An alanine, with only a methyl group for a side chain, sits on a helix of the target where the starting binder's hydrophobic residues gather. Nearby, a strand at the beginning of the target chain offers its backbone for pairing. The target is a peptidase C39-like domain-containing protein from Neoroseomonas oryzicola, and the design is a 65-residue minibinder. Every structure here is computed, as is every effect on binding, and none is measured.

Target sequence: MRWQFFHYNGLLVDLNCGWYCLKAALGIKHAIAGTPQPHVPHPGLGHIAYDPSNSPLVTTVATPVSTAAWVAMLTNHGPVIASGKLGGADWGKIGGHRLGVGHFILINGADTALDVADGGRLYYLDPLQGRFQRHDTFNHLDQRMNATVDYVT

Starting binder: MLRVRGFLWDKEGKILVKLETAKNVKTEEEAEKKVDEFIKILKEKAKEYGVENDFQIVELIEPVN

Computed backbone of the complex, before any changes:
Amino acid sequence: MRWQFFHYNGLLVDLNCGWYCLKAALGIKHAIAGTPQPHVPHPGLGHIAYDPSNSPLVTTVATPVSTAAWVAMLTNHGPVIASGKLGGADWGKIGGHRLGVGHFILINGADTALDVADGGRLYYLDPLQGRFQRHDTFNHLDQRMNATVDYVT
Amino acid sequence: MLRVRGFLWDKEGKILVKLETAKNVKTEEEAEKKVDEFIKILKEKAKEYGVENDFQIVELIEPVN
């Protein structure tokens, strides 16, 4: 599985996790291709949370049902925006009561050979936990993800 | 072997700096150290380009033969 890592220095990341994930996905995919990124304007402070599935820049598909399916999707389409009741223990330590209220993360790696007892390993960026790549098990994340994900077309 | 690439972008999506490992590395731990080195360099470059408050860094760790 190819490792991808996005780092963005902006204070607005914490307020608009969907916008951050789309920016990060575009950044990674266009870096791989060596092409300029399309502009995605920030939705503004205190306004409606940005939903990447409404963007013409993404394709919405069913959430992969195994780590092997995640490997295939990441290989074919690059990083993937997932949503759901995401954040687990890490989100709970940082965000308190914000767990489970709809959040976006960027899945940017998978490994079928790690965390095998728990379905394999997924890697992700969480806009609310800073810019560092994190990991969790497929089984844990799958229980919390919505039925669809988005990738940059 | 793993190749590490780093990119500095301005807010308009223009690539300002590209970095790549001259000698690829064998382990994820070595690759993560290269990522940290590149982040430091690219942040300094952001200051030199006058974009330190409005830039992006992208880092890629890629398996190579």
């Amino acid at each position: 599985m190819r490792w991808q890592f996005f780092h963005y220095n902006g204070l607005l990341v914490d307020l608009n996790c969907g916008w951050y994930c789309l920016k990060a996905a575009l950044g990674i995919k266009h870096a791989i291709a060596g092409t300029p990124q399309p502009h995605v304007p920030h939705p503004g402070l205190g306004h409606i949370a940005y939903d990447p599935s409404n963007s013409p820049l993404v394709t919405t598909v069913a959430t992969p049902v195994s780590t092997a399916a995640w490997v295939a999707m990441l290989t074919n389409h690059g990083p993937v925006i997932a949503s759901g009741k995401l954040g687990g223990a890490d989100w709970g330590k940082i965000g308190g009561h914000r767990l489970g209220v709809g959040h976006f993360i960027l899945i940017n790696g998978a490994d079928t050979a790690l965390d095998v007892a728990d379905g394999g390993r997924l890697y992700y960026l969480d806009p609310l936990q800073g810019r560092f790549q994190r990991h969790d098990t497929f089984n844990h994340l799958d229980q919390r993800m919505n039925a669809t994900v988005d990738y940059v077309t | 072997m793993l190749r590490v690439r780093g990119f500095l972008w301005d807010k308009e999506g223009k690539i300002l700096v590209k970095l790549e490992t001259a000698k690829n590395v064998k382990t994820e731990e070595e690759a993560e150290k290269k990522v940290d080195e590149f982040i430091k360099i690219l942040k300094e470059k952001a200051k030199e380009y006058g974009v330190e408050n409005d830039f992006q860094i992208v880092e890629l760790i890629e398996p190579v033969n």

That alanine is the target's Ala31, contacted by the binder's Phe7, Trp9, Val58 and Leu60. The binder's third strand pairs with the target strand, Ile57 with the target's His7 and Glu59 with its Phe5. Each round mutates the running best, which at first is this starting design.

In round 1, consider F7V with E59T. Relative to the running best, predicted affinity is lowered. Binder Phe7, on the first strand, rests on target Ala31, while Glu59 bonds through its backbone to target Phe5. The variant has no reliably modelled pose, so we cannot say what becomes of either contact. Neither mutation is kept.

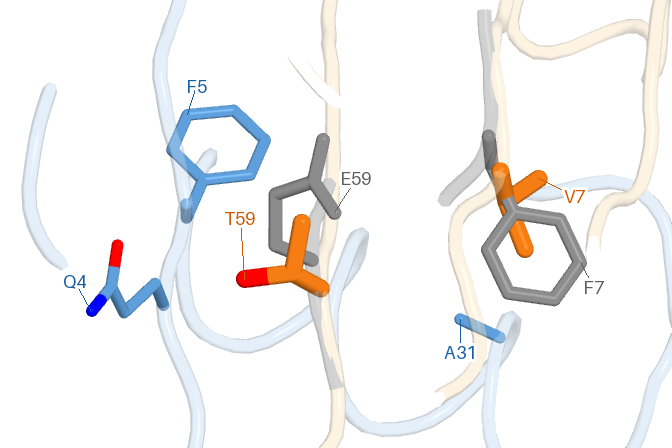
F7V and E59T near target Gln4, Phe5 and Ala31, with old side chains in gray, new ones in orange and target residues in blue. Dashes in these pictures mark polar contacts in a single prediction; only those that persist from model to model count as bonds in the text.

With F7V and K43R in round 2, the predicted association with the target seems to deteriorate. Lys43, on the binder's helix, has no consistent target contact to lose, and again the complex cannot be placed with confidence. F7V is common to both rounds, which casts suspicion on it, but it has not been tested alone.

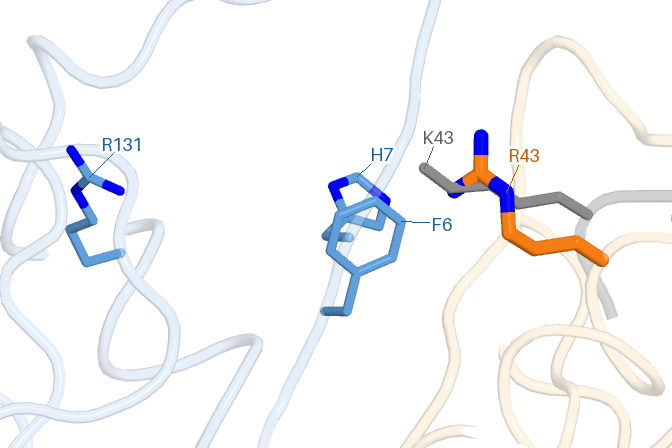
K43R with target Phe6, His7 and Arg131.

In silico, the affinity of round 3's Q56L and I61L variant declines. On the binder's third strand, Gln56 lies against target Phe6 and Tyr8 and hydrogen bonds to target Gln37, while Ile61 only grazes the target. Leucine's side chain cannot make that hydrogen bond, a possible cost, although the pose is too uncertain to confirm it.

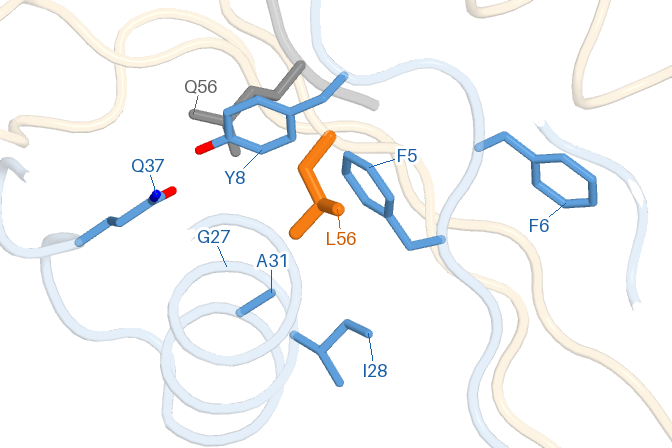
Q56L with target Phe6, Tyr8 and Gln37 among the surrounding residues.

Round 4 brings I57V and P63A, and the predicted outcome is a loss of affinity. Binder Ile57 both pairs with target His7 and packs against it, whereas Pro63 just brushes target Arg2. Valine suits a strand but offers one carbon less for packing. No dependable pose emerges to test that explanation, and the starting design stays.

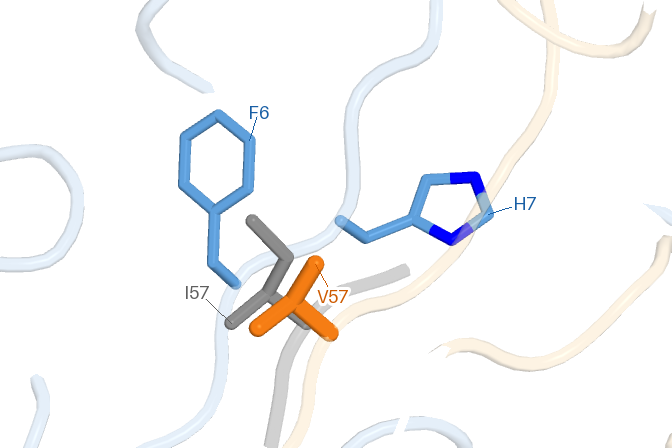
I57V with target Phe6 and His7.

In round 5, the binder with W9F and K43R is predicted to outbind the running best by a wide margin. Trp9, on the binder's first strand, contacts target His30, Ala31, Pro36 and Gln37. The smaller Phe9 keeps Ala31 and Gln37, and binder Ile15 now settles against target Gly34 and Thr35. Arg43, like the lysine, makes no lasting contact. A smaller ring may let the binder sit closer to this loop, though neither mutation is isolated.

Both are carried forward. In this new running best the strand pairing has also shifted by one residue, so binder Ile57 faces target Phe6 and binder Glu59 faces target Gln4.

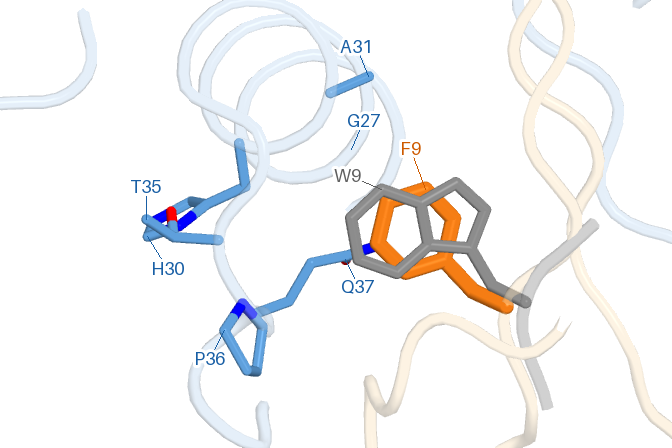
W9F with target His30, Ala31, Pro36 and Gln37 among the surrounding residues.

For round 6, consider F7Y with F55L. Computed affinity falls below that of the running best. Binder Tyr7 keeps the contact with target Ala31, adds a hydrogen bond to its backbone and reaches target Gly34. On the third strand, Leu55 packs against target Tyr8, which Phe55 only skims. However, binder Ile15 loses Gly34, so the longer tyrosine may be displacing a useful neighbour. New contacts need not add up to a better design.

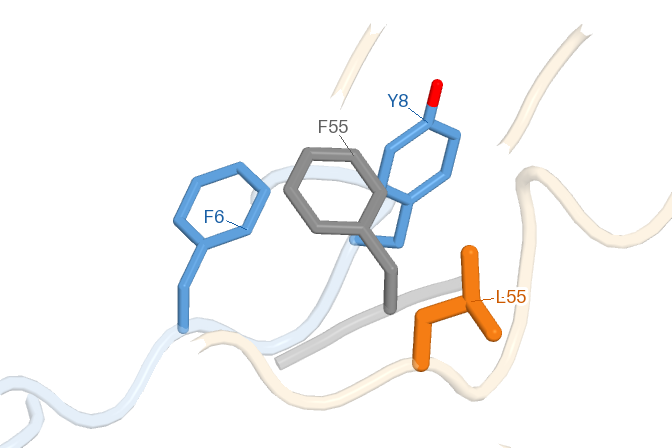
F55L with target Phe6 and Tyr8.

With I57A and I61W in round 7, the modelled association deteriorates sharply. Binder Ala57 loses both the backbone hydrogen bond and the packing that isoleucine has with target Phe6. Trp61 gains packing on target Arg2 and Trp3, where Ile61 hardly reaches. Alanine favors strands less than isoleucine does, so a plausible reading is that the pairing loosens and the added ring cannot compensate.

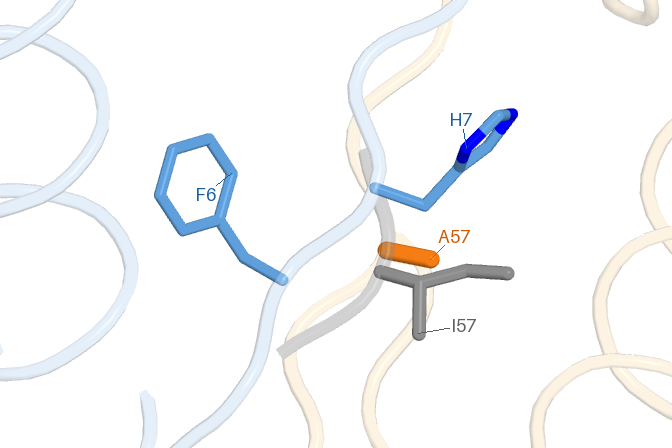
I57A with target Phe6 and His7.

Round 8 tests F7W and K18M, and in silico affinity declines. Binder Trp7 packs against target Ala31 as phenylalanine does and adds a hydrogen bond to its backbone. Met18, on the second strand, loses lysine's faint contact with target Gly34. Meanwhile, binder Leu60 comes away from target Ala31 and Ile32. As with tyrosine, a larger residue at position 7 may crowd other side chains off the target.

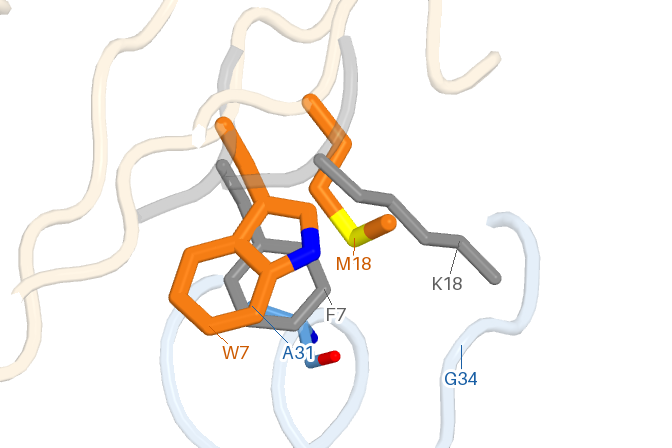
F7W and K18M with target Ala31 and Gly34.

For R5Y and F55E in round 9, the prediction is a large loss of affinity. Arg5, on the binder's first strand, lightly touches target Ala31 and Ile32, and binder Phe55 lightly touches target His7 and Tyr8. Together the mutations remove a positive charge and add a negative one. The variant yields no trustworthy pose, so contacts cannot explain the loss.

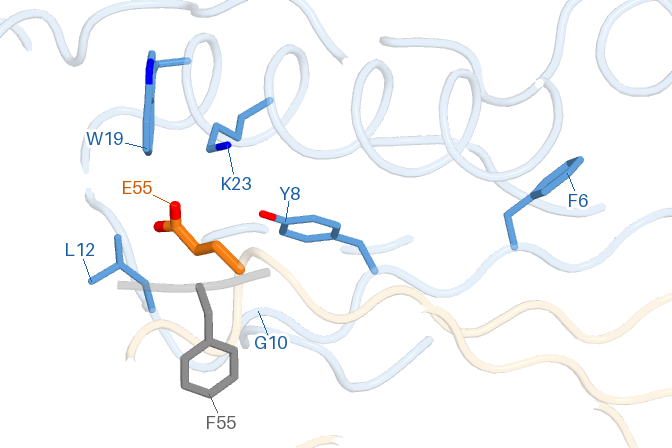
F55E with target Phe6, Tyr8 and Lys23 among the surrounding residues.

In round 10, the binder with E52K and E59N is expected to roughly match the running best. Lys52, in a binder loop, brushes target Tyr8, where the glutamate has no regular contact. Asn59 preserves the backbone hydrogen bond to target Gln4. That bond needs no particular side chain, which may explain the tolerance. Neither mutation is adopted.

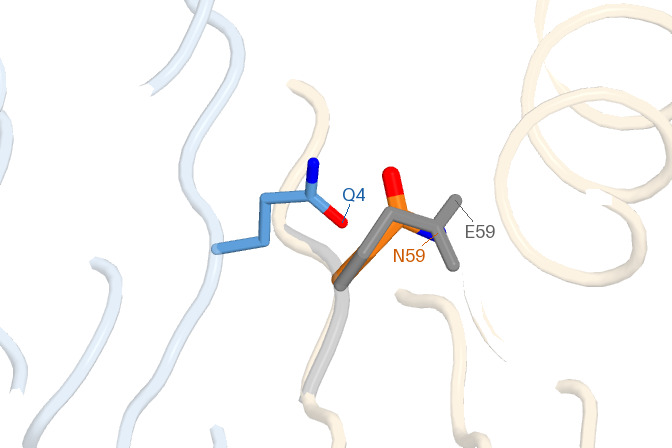
E59N with target Gln4.

In round 11, consider R5H with V35A. Predicted affinity is greatly lowered. Binder His5 loses arginine's slight contact with target Ala31 and Ile32, and position 35, on the binder's helix, has no stable target contact before or after. So small a change at the interface does not account for the result. Shortening Val35 might disturb the binder's own packing, but that is conjecture.

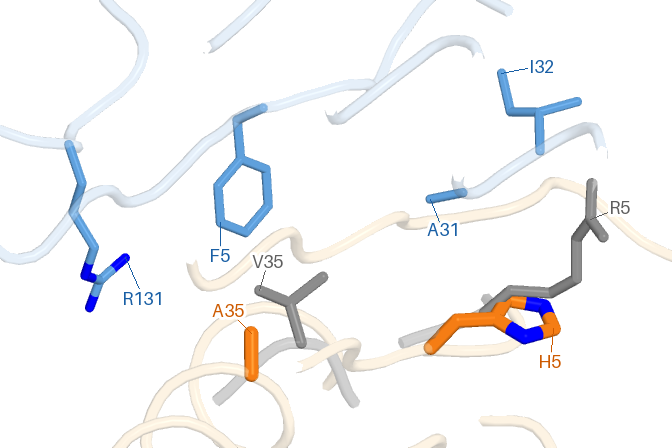
R5H and V35A with target Phe5, Ala31, Ile32 and Arg131.

With F55N and Q56D in round 12, the computed association seems to weaken. Binder Asn55 remains as marginal to target His7 and Tyr8 as Phe55 is. Asp56 keeps the hydrogen bond to target Gln37 and gains a salt bridge to target Lys23, but gives up glutamine's packing on target Phe5. Binder Leu60 also loses target Ala31. The charge pair may not repay the lost packing.

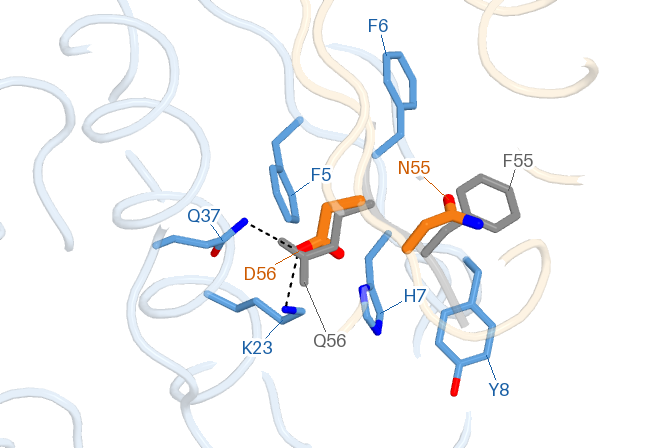
F55N and Q56D with target Phe5, Tyr8, Lys23 and Gln37 among the surrounding residues.

In silico, round 13's I39V and D54E variant is on par with the running best. On the binder's helix, Val39 drops isoleucine's glancing contact with target Arg131. In a binder loop, Glu54 still grazes target Tyr8 but no longer Asn9. These conservative changes affect only weak contacts, which fits the outcome, and they are not retained.

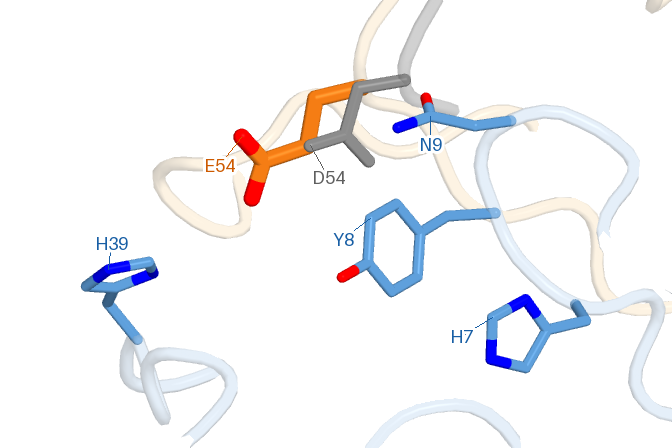
D54E with target His7, Tyr8, Asn9 and His39.

Round 14 pairs D36L with L60Y, and the predicted outcome is a steep loss of affinity. Leu36 removes the salt bridge between the binder's helix and target Arg131. Binder Leu60 nestles among target Trp3, Ala31 and Ile32, whereas Tyr60 keeps only Ile32 of these and picks up Phe5. Either the lost charge pair or the bulkier ring could be responsible, and new contacts with target Tyr8 and Gly10 do not rescue the design.

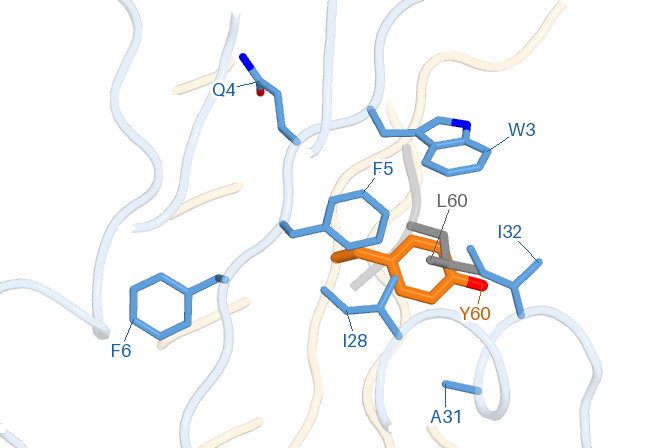
L60Y with target Trp3, Phe5, Ala31 and Ile32 among the surrounding residues.

In round 15, the binder with I57T and L60F is predicted to fall far short of the running best. Binder Thr57 stops packing on target Phe6, and its backbone bond moves to target His7. Phe60 keeps target Ala31 and Ile32 but trades Trp3 for Gln4 and Ile28. The strand appears to slip toward its original pairing, perhaps because threonine is too polar to hold Phe6 or because the ring needs more room.

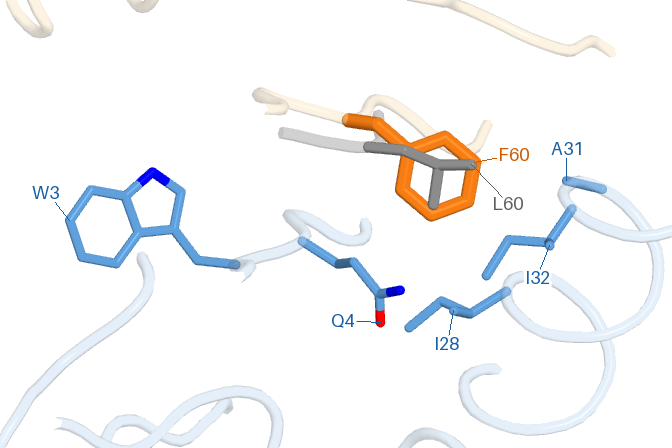
L60F with target Trp3, Gln4, Ile28, Ala31 and Ile32.

For round 16, consider F7V with E59T again, now alongside Phe9 and Arg43. Relative to the running best, predicted affinity is raised. Binder Val7 still rests on target Ala31, and Thr59 keeps the backbone bond to target Gln4. Binder Arg5 now packs against target Ile32 and hydrogen bonds to its backbone, while binder Arg43 lies against target Tyr8.

Valine may leave room for Arg5 to approach, and threonine may steady the strand, but the credit belongs to the pair. Both are carried forward. The same pair loses in round 1, so its value depends on the rest of the binder.

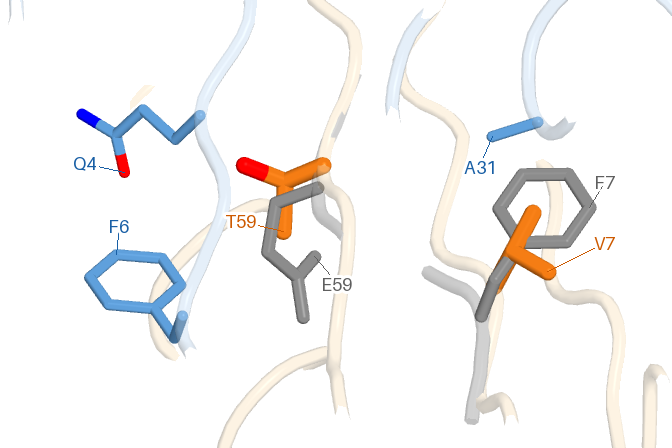
F7V and E59T with target Gln4, Phe6 and Ala31.

With R5F and I61D in round 17, the modelled association deteriorates markedly. Binder Phe5 packs on target Ala31 and Ile32 but cannot make arginine's hydrogen bond. Asp61, a poor strand former, loses the backbone bond that Ile61 now makes with target Arg2. Binder Phe9 and Val58 also leave Ala31. A new salt bridge from binder Asp54 to target Lys23 apparently cannot offset these losses, and the mutations are dropped.

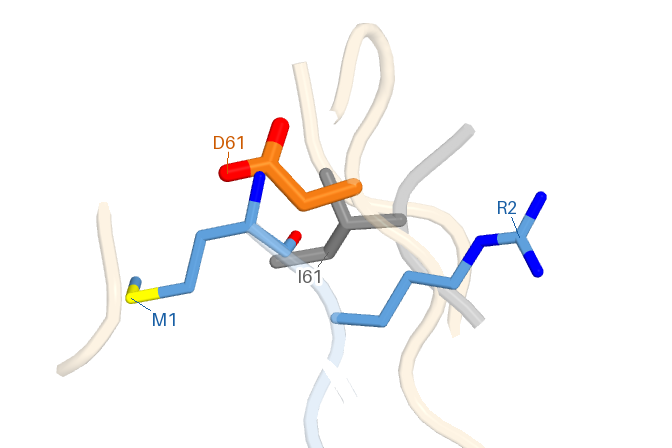
I61D with target Met1 and Arg2.

The overall best is the round 16 design, carrying F7V, W9F, K43R and E59T. Its interface is modelled with confidence, and it is predicted to bind far better than the start.

Final binder: MLRVRGVLFDKEGKILVKLETAKNVKTEEEAEKKVDEFIKILREKAKEYGVENDFQIVTLIEPVN

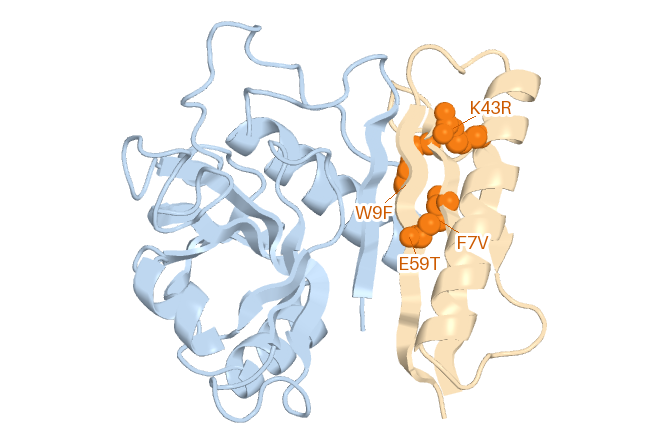
The whole final complex, with the target in pale blue, the binder in pale orange and the side chains that differ from the start as orange spheres.

The predictions favor, first, an antiparallel strand along the target's opening residues. The backbones of binder Phe55, Ile57, Thr59 and Ile61 pair with target Tyr8, Phe6, Gln4 and Arg2, respectively. Isoleucine appears best at 57, where every smaller or more polar replacement belongs to a losing variant, while 59 accepts several polar side chains.

Second, they favor moderately sized hydrophobic residues around target Ala31: the binder's Val7, Phe9, Val58 and Leu60, with Ile15 against the adjoining loop. Polar contacts border this patch. Binder Arg5 bonds to the backbone of target Ile32, binder Gln56 and Gly13 bond to target Gln37, and binder Glu28 and Glu32 form salt bridges with target Arg2.

The changes to avoid are tyrosine or tryptophan at binder position 7, aromatic rings at 60, replacing Arg5, and trading strand pairing or packing for a salt bridge to target Lys23. Since every mutation is tested with a partner, these are tendencies in the predictions, and they may shift as the rest of the binder changes.